Side-chain edits in an antibody Fv directed at bacterial ThiS

Target, the thiamine biosynthesis protein ThiS: MIKVNGRDREWEEYLTVELLLKKCKYTFPLIMVKVSGKYIPKEKYKDTLIMDGDDVQVIHSIAGG

Starting Fv: VH: EVQLVESGGGLVQPDGSLRLSCAVSGYSISDNYVWNWIRQAPGKGLEWVASVYDDGGASYNPSVKGRITISRDDSKNTFYLQMNSLRAEDTAVYYCARILVTDDGFGFDVWGQGTLVTVSS VL: DIQLTQSPSSLSASVGDRVTITCRASQSVTDLNINFLNWYQQKPGKAPKLLIYAASKLQSGVPSRFSGSGSGTDFTLTISSLQPEDFATYYCQQLLYLPWTFGQGTKVEIK

Predicted complex (target, then binder):
Amino acid sequence: MIKVNGRDREWEEYLTVELLLKKCKYTFPLIMVKVSGKYIPKEKYKDTLIMDGDDVQVIHSIAGG
Amino acid sequence: EVQLVESGGGLVQPDGSLRLSCAVSGYSISDNYVWNWIRQAPGKGLEWVASVYDDGGASYNPSVKGRITISRDDSKNTFYLQMNSLRAEDTAVYYCARILVTDDGFGFDVWGQGTLVTVSS
Amino acid sequence: DIQLTQSPSSLSASVGDRVTITCRASQSVTDLNINFLNWYQQKPGKAPKLLIYAASKLQSGVPSRFSGSGSGTDFTLTISSLQPEDFATYYCQQLLYLPWTFGQGTKVEIK
């Protein structure tokens, strides 16, 4: 199990930041990702593995106020 | 190193159309999520107009929705603002801008010098 | 829409003065401990220049006499010792809620 914005999600082997964002369908205009407190820049999404037990924060702009 | 250059401004009649371009150099537009247009009417403040995302989606200020389309062409390292049904209130300098994304914030860190759009009577 | 109200709208100051500009948001622009509030400087005929992001983080190449503070709805830009090149208009901006908005600006003039 991992956490994404405080909610539990199943962990899987070879789970990258890129794959997680696709599975969660995050399409927000402006995104910052932290994995267990570490900032992950966009160019590293496909190469950054998420480990079982990680706490993922997806910080984003909010549409419509 | 990174430069944004707007082009395509000029004088246009009411209800006319105009396409603005933002050519980016020293940086690939595919390396960022969001590319942006901001405008400033003469003697007035700044207004965000539109943004285009890396997935081809876009967001618009409600003040221009339905009349303006933002798009991108990654092969030309350029993004565009198509402006239709132009009104006097669209008269402004139009800036394009890059978003900075850091571990603790966001900001428009690189701007073009702007292109003037004048909608005449 | 989030309204950003700057105070004052204009001010006159002398070289060497300490200048303080405030920005008040109509609702909080802080989320997940990130302040989505920026400050820009604009000189006549030029594009805006990013000074401060995340309320308090100094952009690269910006002099250390510029500083920012605040969270939630209340934010401040401070110039500790005004220099001749600092006479300009200053804008705050929020990036949390679409549409993204700017304050109305604060013009800093020579006294």
């Amino acid at each position: 199990m991992i956490k994404v914005n405080g909610r539990d999600r199943e962990w899987e082997e070879y789970l990258t930041v890129e794959l997680l964002l696709k599975k969660c369908k995050y399409t927000f205009p402006l995104i910052m990702v932290k994995v267990s407190g570490k900032y992950i820049p966009k160019e590293k999404y496909k190469d950054t593995l998420i480990m079982d037990g990680d706490d993922v924060q997806v910080i984003h702009s909010i549409a419509g106020g | 190193e990174v430069q944004l250059v707007e082009s395509g401004g000029g004088l246009v009649q009411p209800d006319g159309s105009l396409r603005l371009s933002c050519a980016v150099s020293g940086y690939s537009i595919s390396d960022n999520y969001v590319w942006n247009w901001i405008r400033q009417a003469p003697g007035k403040g700044l207004e965000w107009v539109a943004s285009v995302y890396d997935d081809g989606g876009a967001s618009y200020n409600p003040s221009v929705k339905g009349r303006i389309t933002i798009s991108r062409d990654d092969s030309k390292n350029t993004f565009y603002l198509q402006m239709n049904s132009l009104r006097a209130e669209d008269t402004a300098v139009y800036y394009c801008a890059r978003i900075l994304v850091t571990d603790d914030g966001f900001g428009f860190d690189v701007w073009g010098q702007g292109t003037l759009v004048t909608v005449s009577s | 829409d989030i309204q950003l109200t700057q105070s004052p709208s204009s001010l006159s100051a002398s070289v060497g003065d300490r200048v303080t500009i405030t920005c008040r948001a109509s609702q909080s622009v802080t989320d997940l401990n990130i302040n989505f509030l920026n400050w820009y400087q604009q000189k006549p005929g030029k594009a805006p220049k990013l000074l401060i992001y995340a309320a308090s983080k100094l952009q690269s190449g910006v002099p250390s006499r510029f500083s920012g503070s605040g969270s939630g709805t209340d934010f401040t830009l401070t110039i500790s010792s005004l220099q001749p090149e600092d006479f300009a208009t200053y804008y705050c901006q929020q990036l949390l809620y679409l549409p993204w908005t700017f304050g109305q600006g604060t013009k800093v003039e020579i006294k």

The site comprised target Pro29 to Met32, Lys34, Tyr39, Lys42 and Tyr45, approached mainly by the heavy chain, and the C-terminal stretch around Ile59 and Ile62, held by the light chain. Numbering runs sequentially along each chain. All structures and outcomes here are model predictions, plausible but untested by experiment. Each trial was compared with the parent, the best design up to that point.

Trial 1. Light-chain Tyr97Met left predicted binding essentially unchanged. Methionine lay against target Ile62 as tyrosine had, suggesting that this contact did not require a ring. The parent was kept.

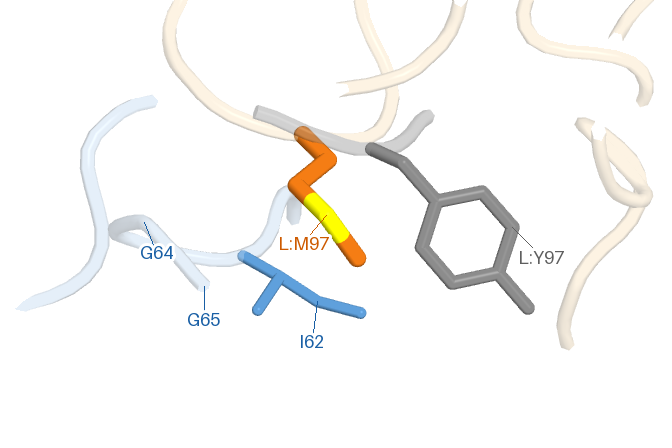
Light-chain Tyr97Met near target Ile62, Gly64 and Gly65, with the old side chain gray, the new one orange and the target blue. In every panel, a dashed line is a polar contact in that particular model; the text counts only contacts that most of the models share.

Trial 2. Heavy-chain Asp55Asn/Asp103Glu with light-chain Asp31Gln/Ile34Val gave a predicted gain and became the parent. Light-chain Asp31 had only grazed target Ile62, whereas the longer, neutral glutamine hydrogen-bonded to the target backbone at His60. Heavy-chain Glu103 preserved the contacts with target Lys34 and Tyr39, light-chain Val34 still met target Ile59, and heavy-chain Asn55 made no lasting contact. The new bond may have helped, but no edit was tested alone.

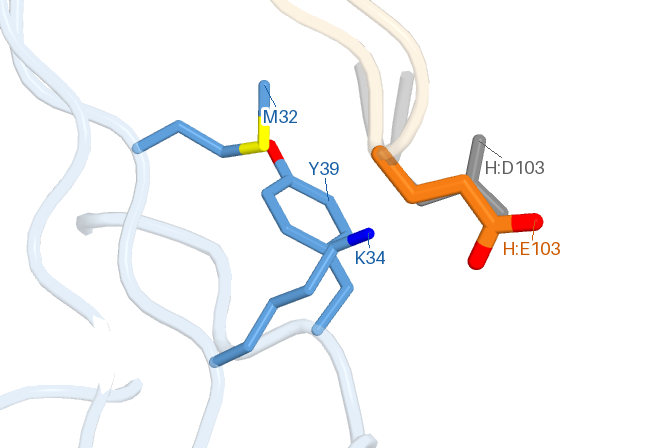
Heavy-chain Asp103Glu beside target Met32, Lys34 and Tyr39.

Trial 3. Heavy-chain Gly57Ser made no appreciable difference to predicted binding. Neither residue engaged the target consistently, and the edit was dropped.

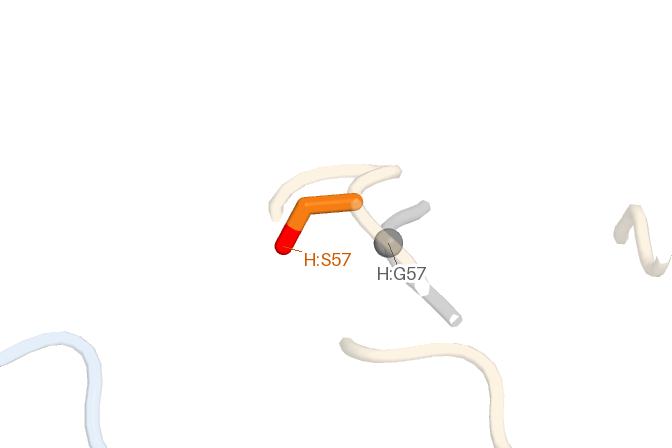
Heavy-chain Gly57Ser, with no target residue near enough to show.

Trial 4. Heavy-chain Ile99Asn with light-chain Tyr97Val was predicted to diminish binding. Asparagine still met target Leu30, but set a polar amide against a hydrocarbon side chain, while the short valine only brushed target Ile62 and Gly64. Light-chain Gln31 also lost its bond to target His60. Either edit could have been responsible, and neither was retained.

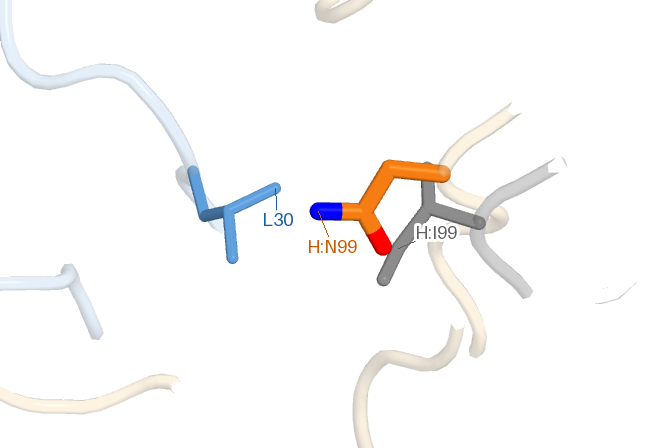
Heavy-chain Ile99Asn beside target Leu30.

Trial 5. With heavy-chain Tyr33Arg, predicted binding held level. Tyrosine had rested against target Lys42 and hydrogen-bonded to its backbone and to target Tyr45. Arginine lacked those bonds and brought a like charge near Lys42, though it lay against both that residue and target Pro29. The tyrosine's bonds therefore seemed dispensable. The parent stood.

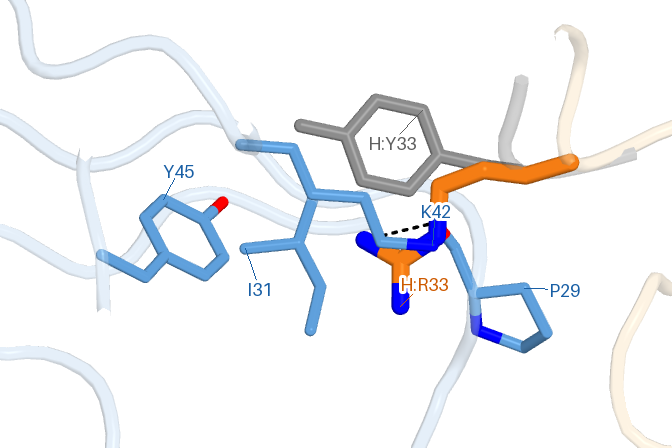
Heavy-chain Tyr33Arg among target Pro29, Ile31, Lys42 and Tyr45.

Trial 6. Heavy-chain Phe106Ile brought a predicted loss and was discarded. Phenylalanine had covered target Leu30, Ile31 and Met32, and the variant could not be placed reliably on the target. A smaller, branched side chain probably could not span this nonpolar patch as the ring did.

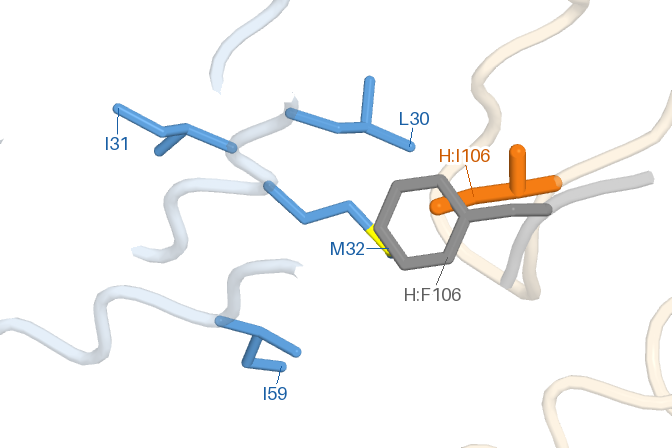
Heavy-chain Phe106Ile near target Leu30, Ile31, Met32 and Ile59.

Trial 7. Light-chain Leu96Arg was predicted to boost binding and was carried forward. Arginine kept leucine's packing and main-chain hydrogen bond with target Ile62, and added a bond to the target backbone at His60. Nearby, light-chain Gln31 gained a bond to the backbone of target Val58 and contact with Ile59, while light-chain Leu32 reached target Gln57. Arginine's long aliphatic stem and hydrogen-bond-donating tip apparently suited a strand offering both nonpolar surface and exposed backbone.

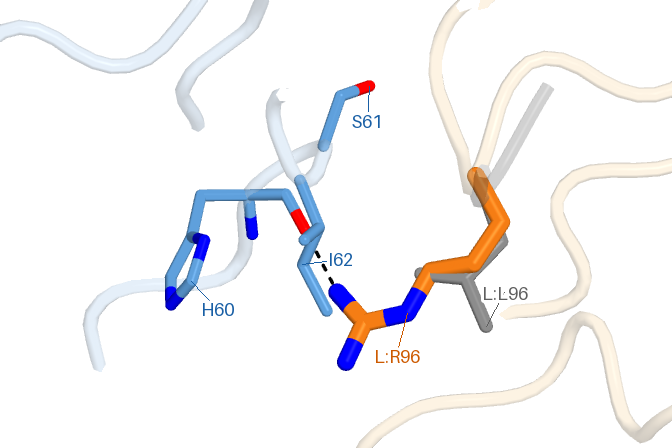
Light-chain Leu96Arg alongside target His60, Ser61 and Ile62.

Trial 8. Heavy-chain Tyr33Trp with light-chain Leu32Glu/Phe36Glu/Leu95Met produced a large predicted loss and was rejected. In the parent, light-chain Leu32 and Phe36 flanked target Ile59, light-chain Leu95 met target Leu30, and heavy-chain Tyr33 met target Lys42. No dependable pose emerged for the variant. Carboxylates around Ile59 would be costly to bury, although the edits' effects could not be separated.

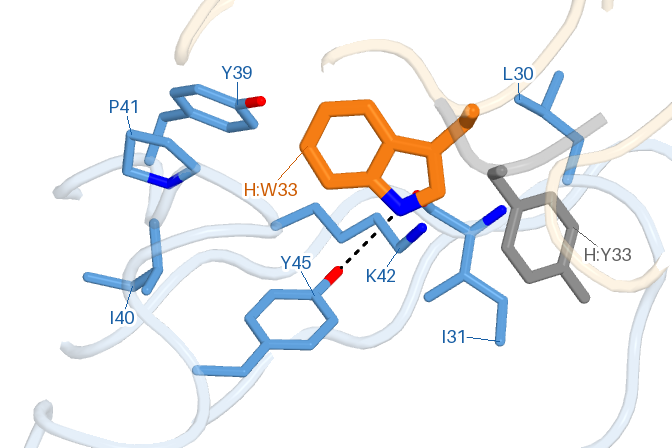
Heavy-chain Tyr33Trp near target Leu30, Ile31, Tyr39, Lys42 and Tyr45.

Trial 9. Heavy-chain Thr102Val was predicted to diminish binding, so threonine stayed. Both residues only skimmed target Met32 and Tyr39, leaving the result unexplained by direct contacts. Elsewhere, backbone hydrogen bonds from heavy-chain Glu103 to target Lys34 and from light-chain Leu95 to target Ser61 disappeared. New salt bridges from heavy-chain Glu103 and Asp104 to Lys34 evidently did not compensate.

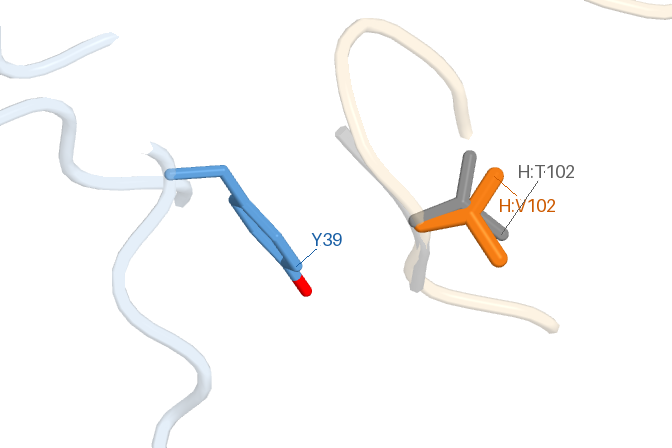
Heavy-chain Thr102Val beside target Tyr39.

Trial 10. For heavy-chain Ile99Lys with light-chain Leu32Phe/Phe36His/Leu95Ile, the predicted loss was large, and the parent remained. The replaced residues had all touched target Leu30 or Ile59, and the variant's placement was uncertain. A charge beside Leu30 and a more polar ring beside Ile59 were plausible, but unisolated, causes.

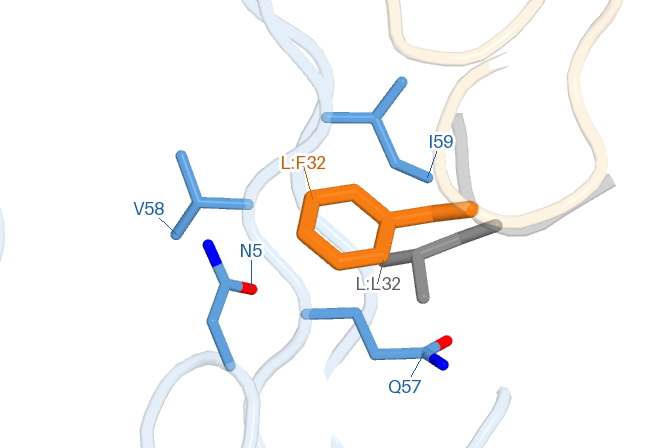
Light-chain Leu32Phe near target Asn5, Gln57, Val58 and Ile59, with the variant superposed on the parent's pose.

Trial 11. Light-chain Val34Gly was predicted to diminish binding sharply and was not kept. Valine had pressed against target Ile59, whereas glycine made no stable contact. Removing the side chain probably left Ile59 partly uncovered and may also have loosened the loop.

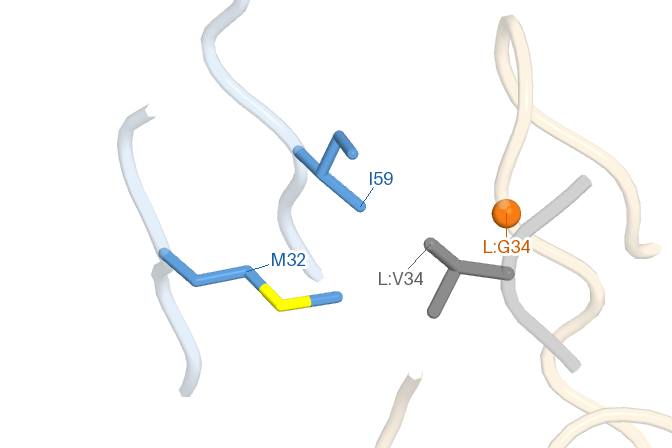
Light-chain Val34Gly near target Met32 and Ile59.

Trial 12. Light-chain Phe36Trp led to a large predicted loss and was set aside. Tryptophan kept phenylalanine's contacts with target Ile59 and His60 and extended to Leu30 and Ser61. However, hydrogen bonds were lost between heavy-chain Glu103 and target Lys34, light-chain Gln31 and target Val58, and light-chain Leu95 and target Ser61. The bulkier ring may have wedged the partners out of alignment.

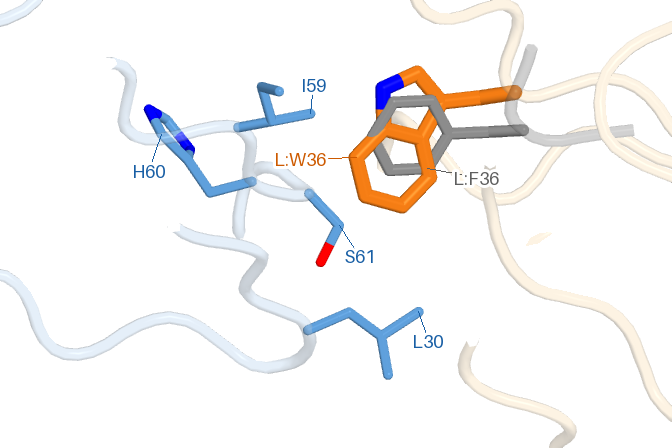
Light-chain Phe36Trp among target Leu30, Ile59, His60 and Ser61.

Trial 13. Light-chain Phe36Asn gave a predicted loss, and phenylalanine was retained. The small amide scarcely reached target Ile59 and no longer lay against His60. Neighboring contacts shifted, with heavy-chain Phe106 meeting target Ile59 and light-chain Leu95 leaving target Leu30. Together with trial 12, this suggested a space closely fitted to phenylalanine.

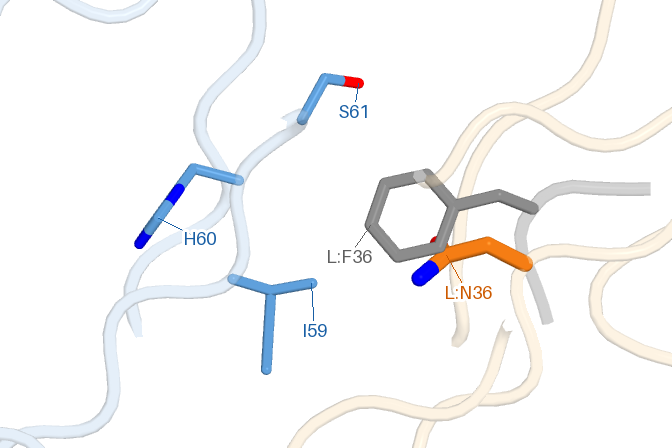
Light-chain Phe36Asn beside target Ile59, His60 and Ser61.

Trial 14. Heavy-chain Tyr33Met/Glu103Phe with light-chain Phe36Gln/Leu98Gly was predicted to diminish binding greatly and was dropped. Heavy-chain Met33 added contact with target Leu30, but Phe103 lacked the bond to target Lys34. Light-chain Gln36 traded packing on target Ile59 and His60 for a bond to the His60 backbone, and Gly98 gave up target Pro29 and Ala63. Light-chain Arg96 also lost its His60 bond. No single cause could be assigned.

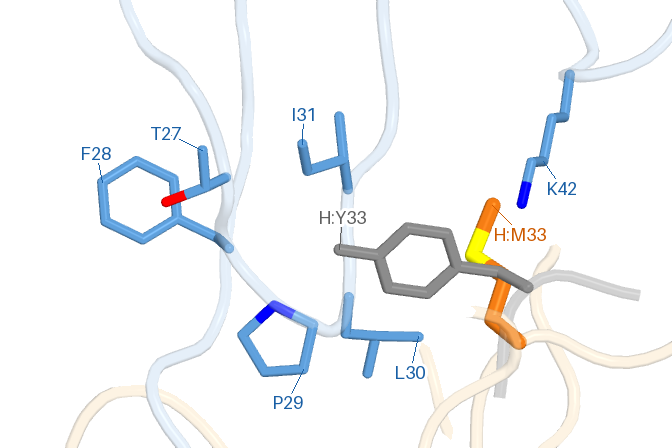
Heavy-chain Tyr33Met near target Pro29, Leu30, Ile31 and Lys42.

Trial 15. Heavy-chain Tyr33Ser/Phe106Asp incurred a large predicted loss, leaving the parent in place. The edits removed the rings facing target Lys42 and the Leu30 to Met32 patch, and no trustworthy pose resulted. Given trials 5 and 6, the charge on that nonpolar patch was the likelier cause.

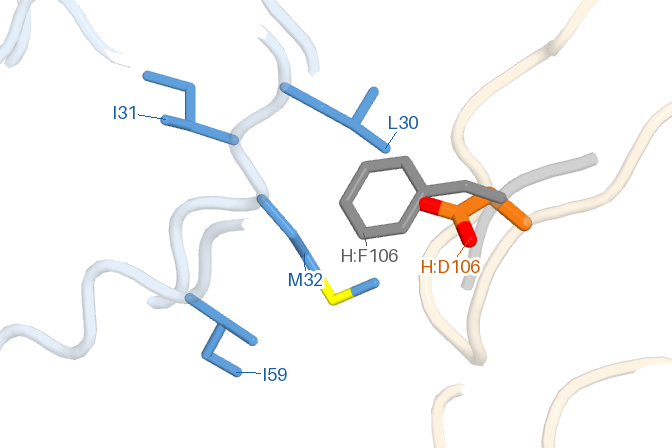
Heavy-chain Phe106Asp near target Leu30, Ile31, Met32 and Ile59.

Trial 16. Heavy-chain Ile99Leu/Thr102Glu yielded a predicted loss and was not adopted. Leucine maintained contact with target Leu30, and glutamate, like threonine, stayed peripheral. As in trial 9, heavy-chain Glu103 lost its backbone bond to target Lys34 while Asp104 gained a salt bridge there. Threonine may have helped shape the loop, although the leucine could also have contributed to the loss.

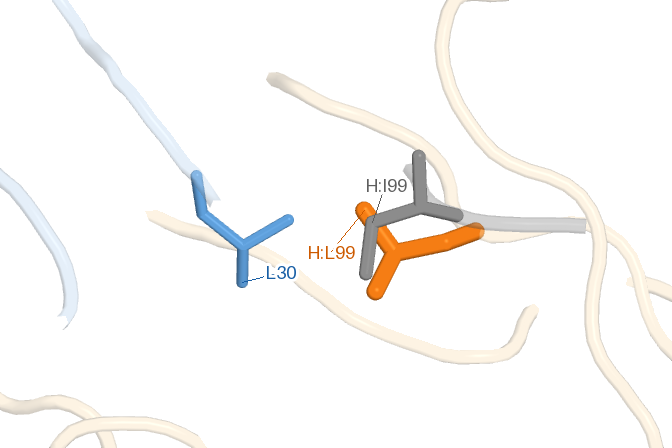
Heavy-chain Ile99Leu beside target Leu30.

Trial 17. Heavy-chain Asn32Tyr/Tyr33Asp was predicted to boost binding and replaced the parent. Asn32 had made no sustained contact, whereas Tyr32 lay against target Lys42 and Glu43. Asp33 relinquished the former contact with Lys42, and light-chain Trp100 gained one with target Ser61. The ring in effect moved one position, perhaps better covering the aliphatic stems of the target's helical residues, but neither edit was tested separately.

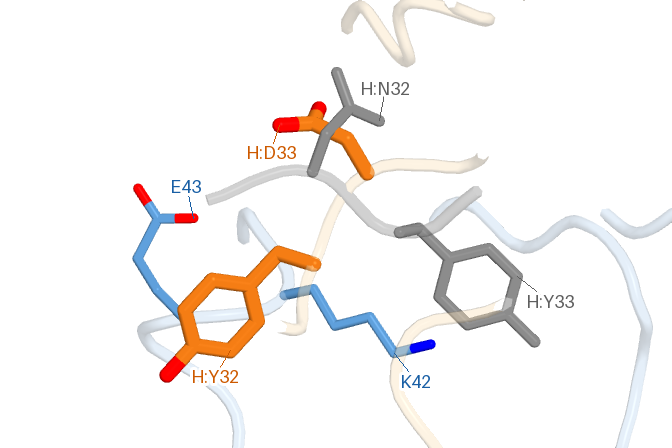
Heavy-chain Asn32Tyr/Tyr33Asp near target Lys42 and Glu43, with the earlier binder superposed on the variant's pose.

The best design combined heavy-chain Asn32Tyr/Tyr33Asp/Asp55Asn/Asp103Glu with light-chain Asp31Gln/Ile34Val/Leu96Arg. It showed a large predicted gain over the start, with an interface modelled at moderate confidence.

Final Fv: VH: EVQLVESGGGLVQPDGSLRLSCAVSGYSISDYDVWNWIRQAPGKGLEWVASVYDNGGASYNPSVKGRITISRDDSKNTFYLQMNSLRAEDTAVYYCARILVTEDGFGFDVWGQGTLVTVSS VL: DIQLTQSPSSLSASVGDRVTITCRASQSVTQLNVNFLNWYQQKPGKAPKLLIYAASKLQSGVPSRFSGSGSGTDFTLTISSLQPEDFATYYCQQLRYLPWTFGQGTKVEIK

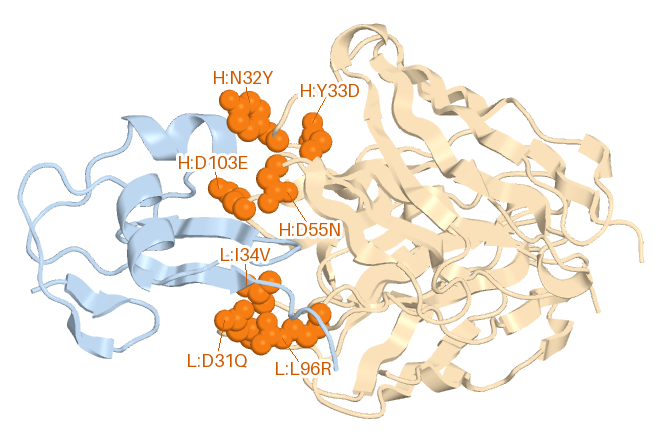
The final complex, with the target pale blue, the binder pale orange and side chains differing from the start as orange spheres.

For this target, the predictions favor closely fitted nonpolar side chains over two patches. Target Leu30 to Met32 suited heavy-chain Phe106, supported by Ile99, while target Ile59 suited light-chain Val34 and Phe36, supported by Leu32. Along the target backbone from Val58 to Ile62, they favor long hydrogen-bond donors, notably light-chain Arg96 and probably Gln31, together with main-chain pairing by light-chain residues 96 and 98. At target Lys42 and Glu43, the preferred arrangement had a ring at heavy-chain position 32 and a salt bridge from heavy-chain Asp54 to Lys42. Light-chain position 97 accepted methionine, and heavy-chain positions 33 and 57 tolerated change.

The predictions disfavor shrinking the central nonpolar side chains, enlarging light-chain Phe36 or replacing heavy-chain Thr102. Charges on either patch appeared only in combined edits, but each came with a large predicted loss. Added packing or salt bridges are not expected to help when they come at the expense of the interface's backbone hydrogen bonds.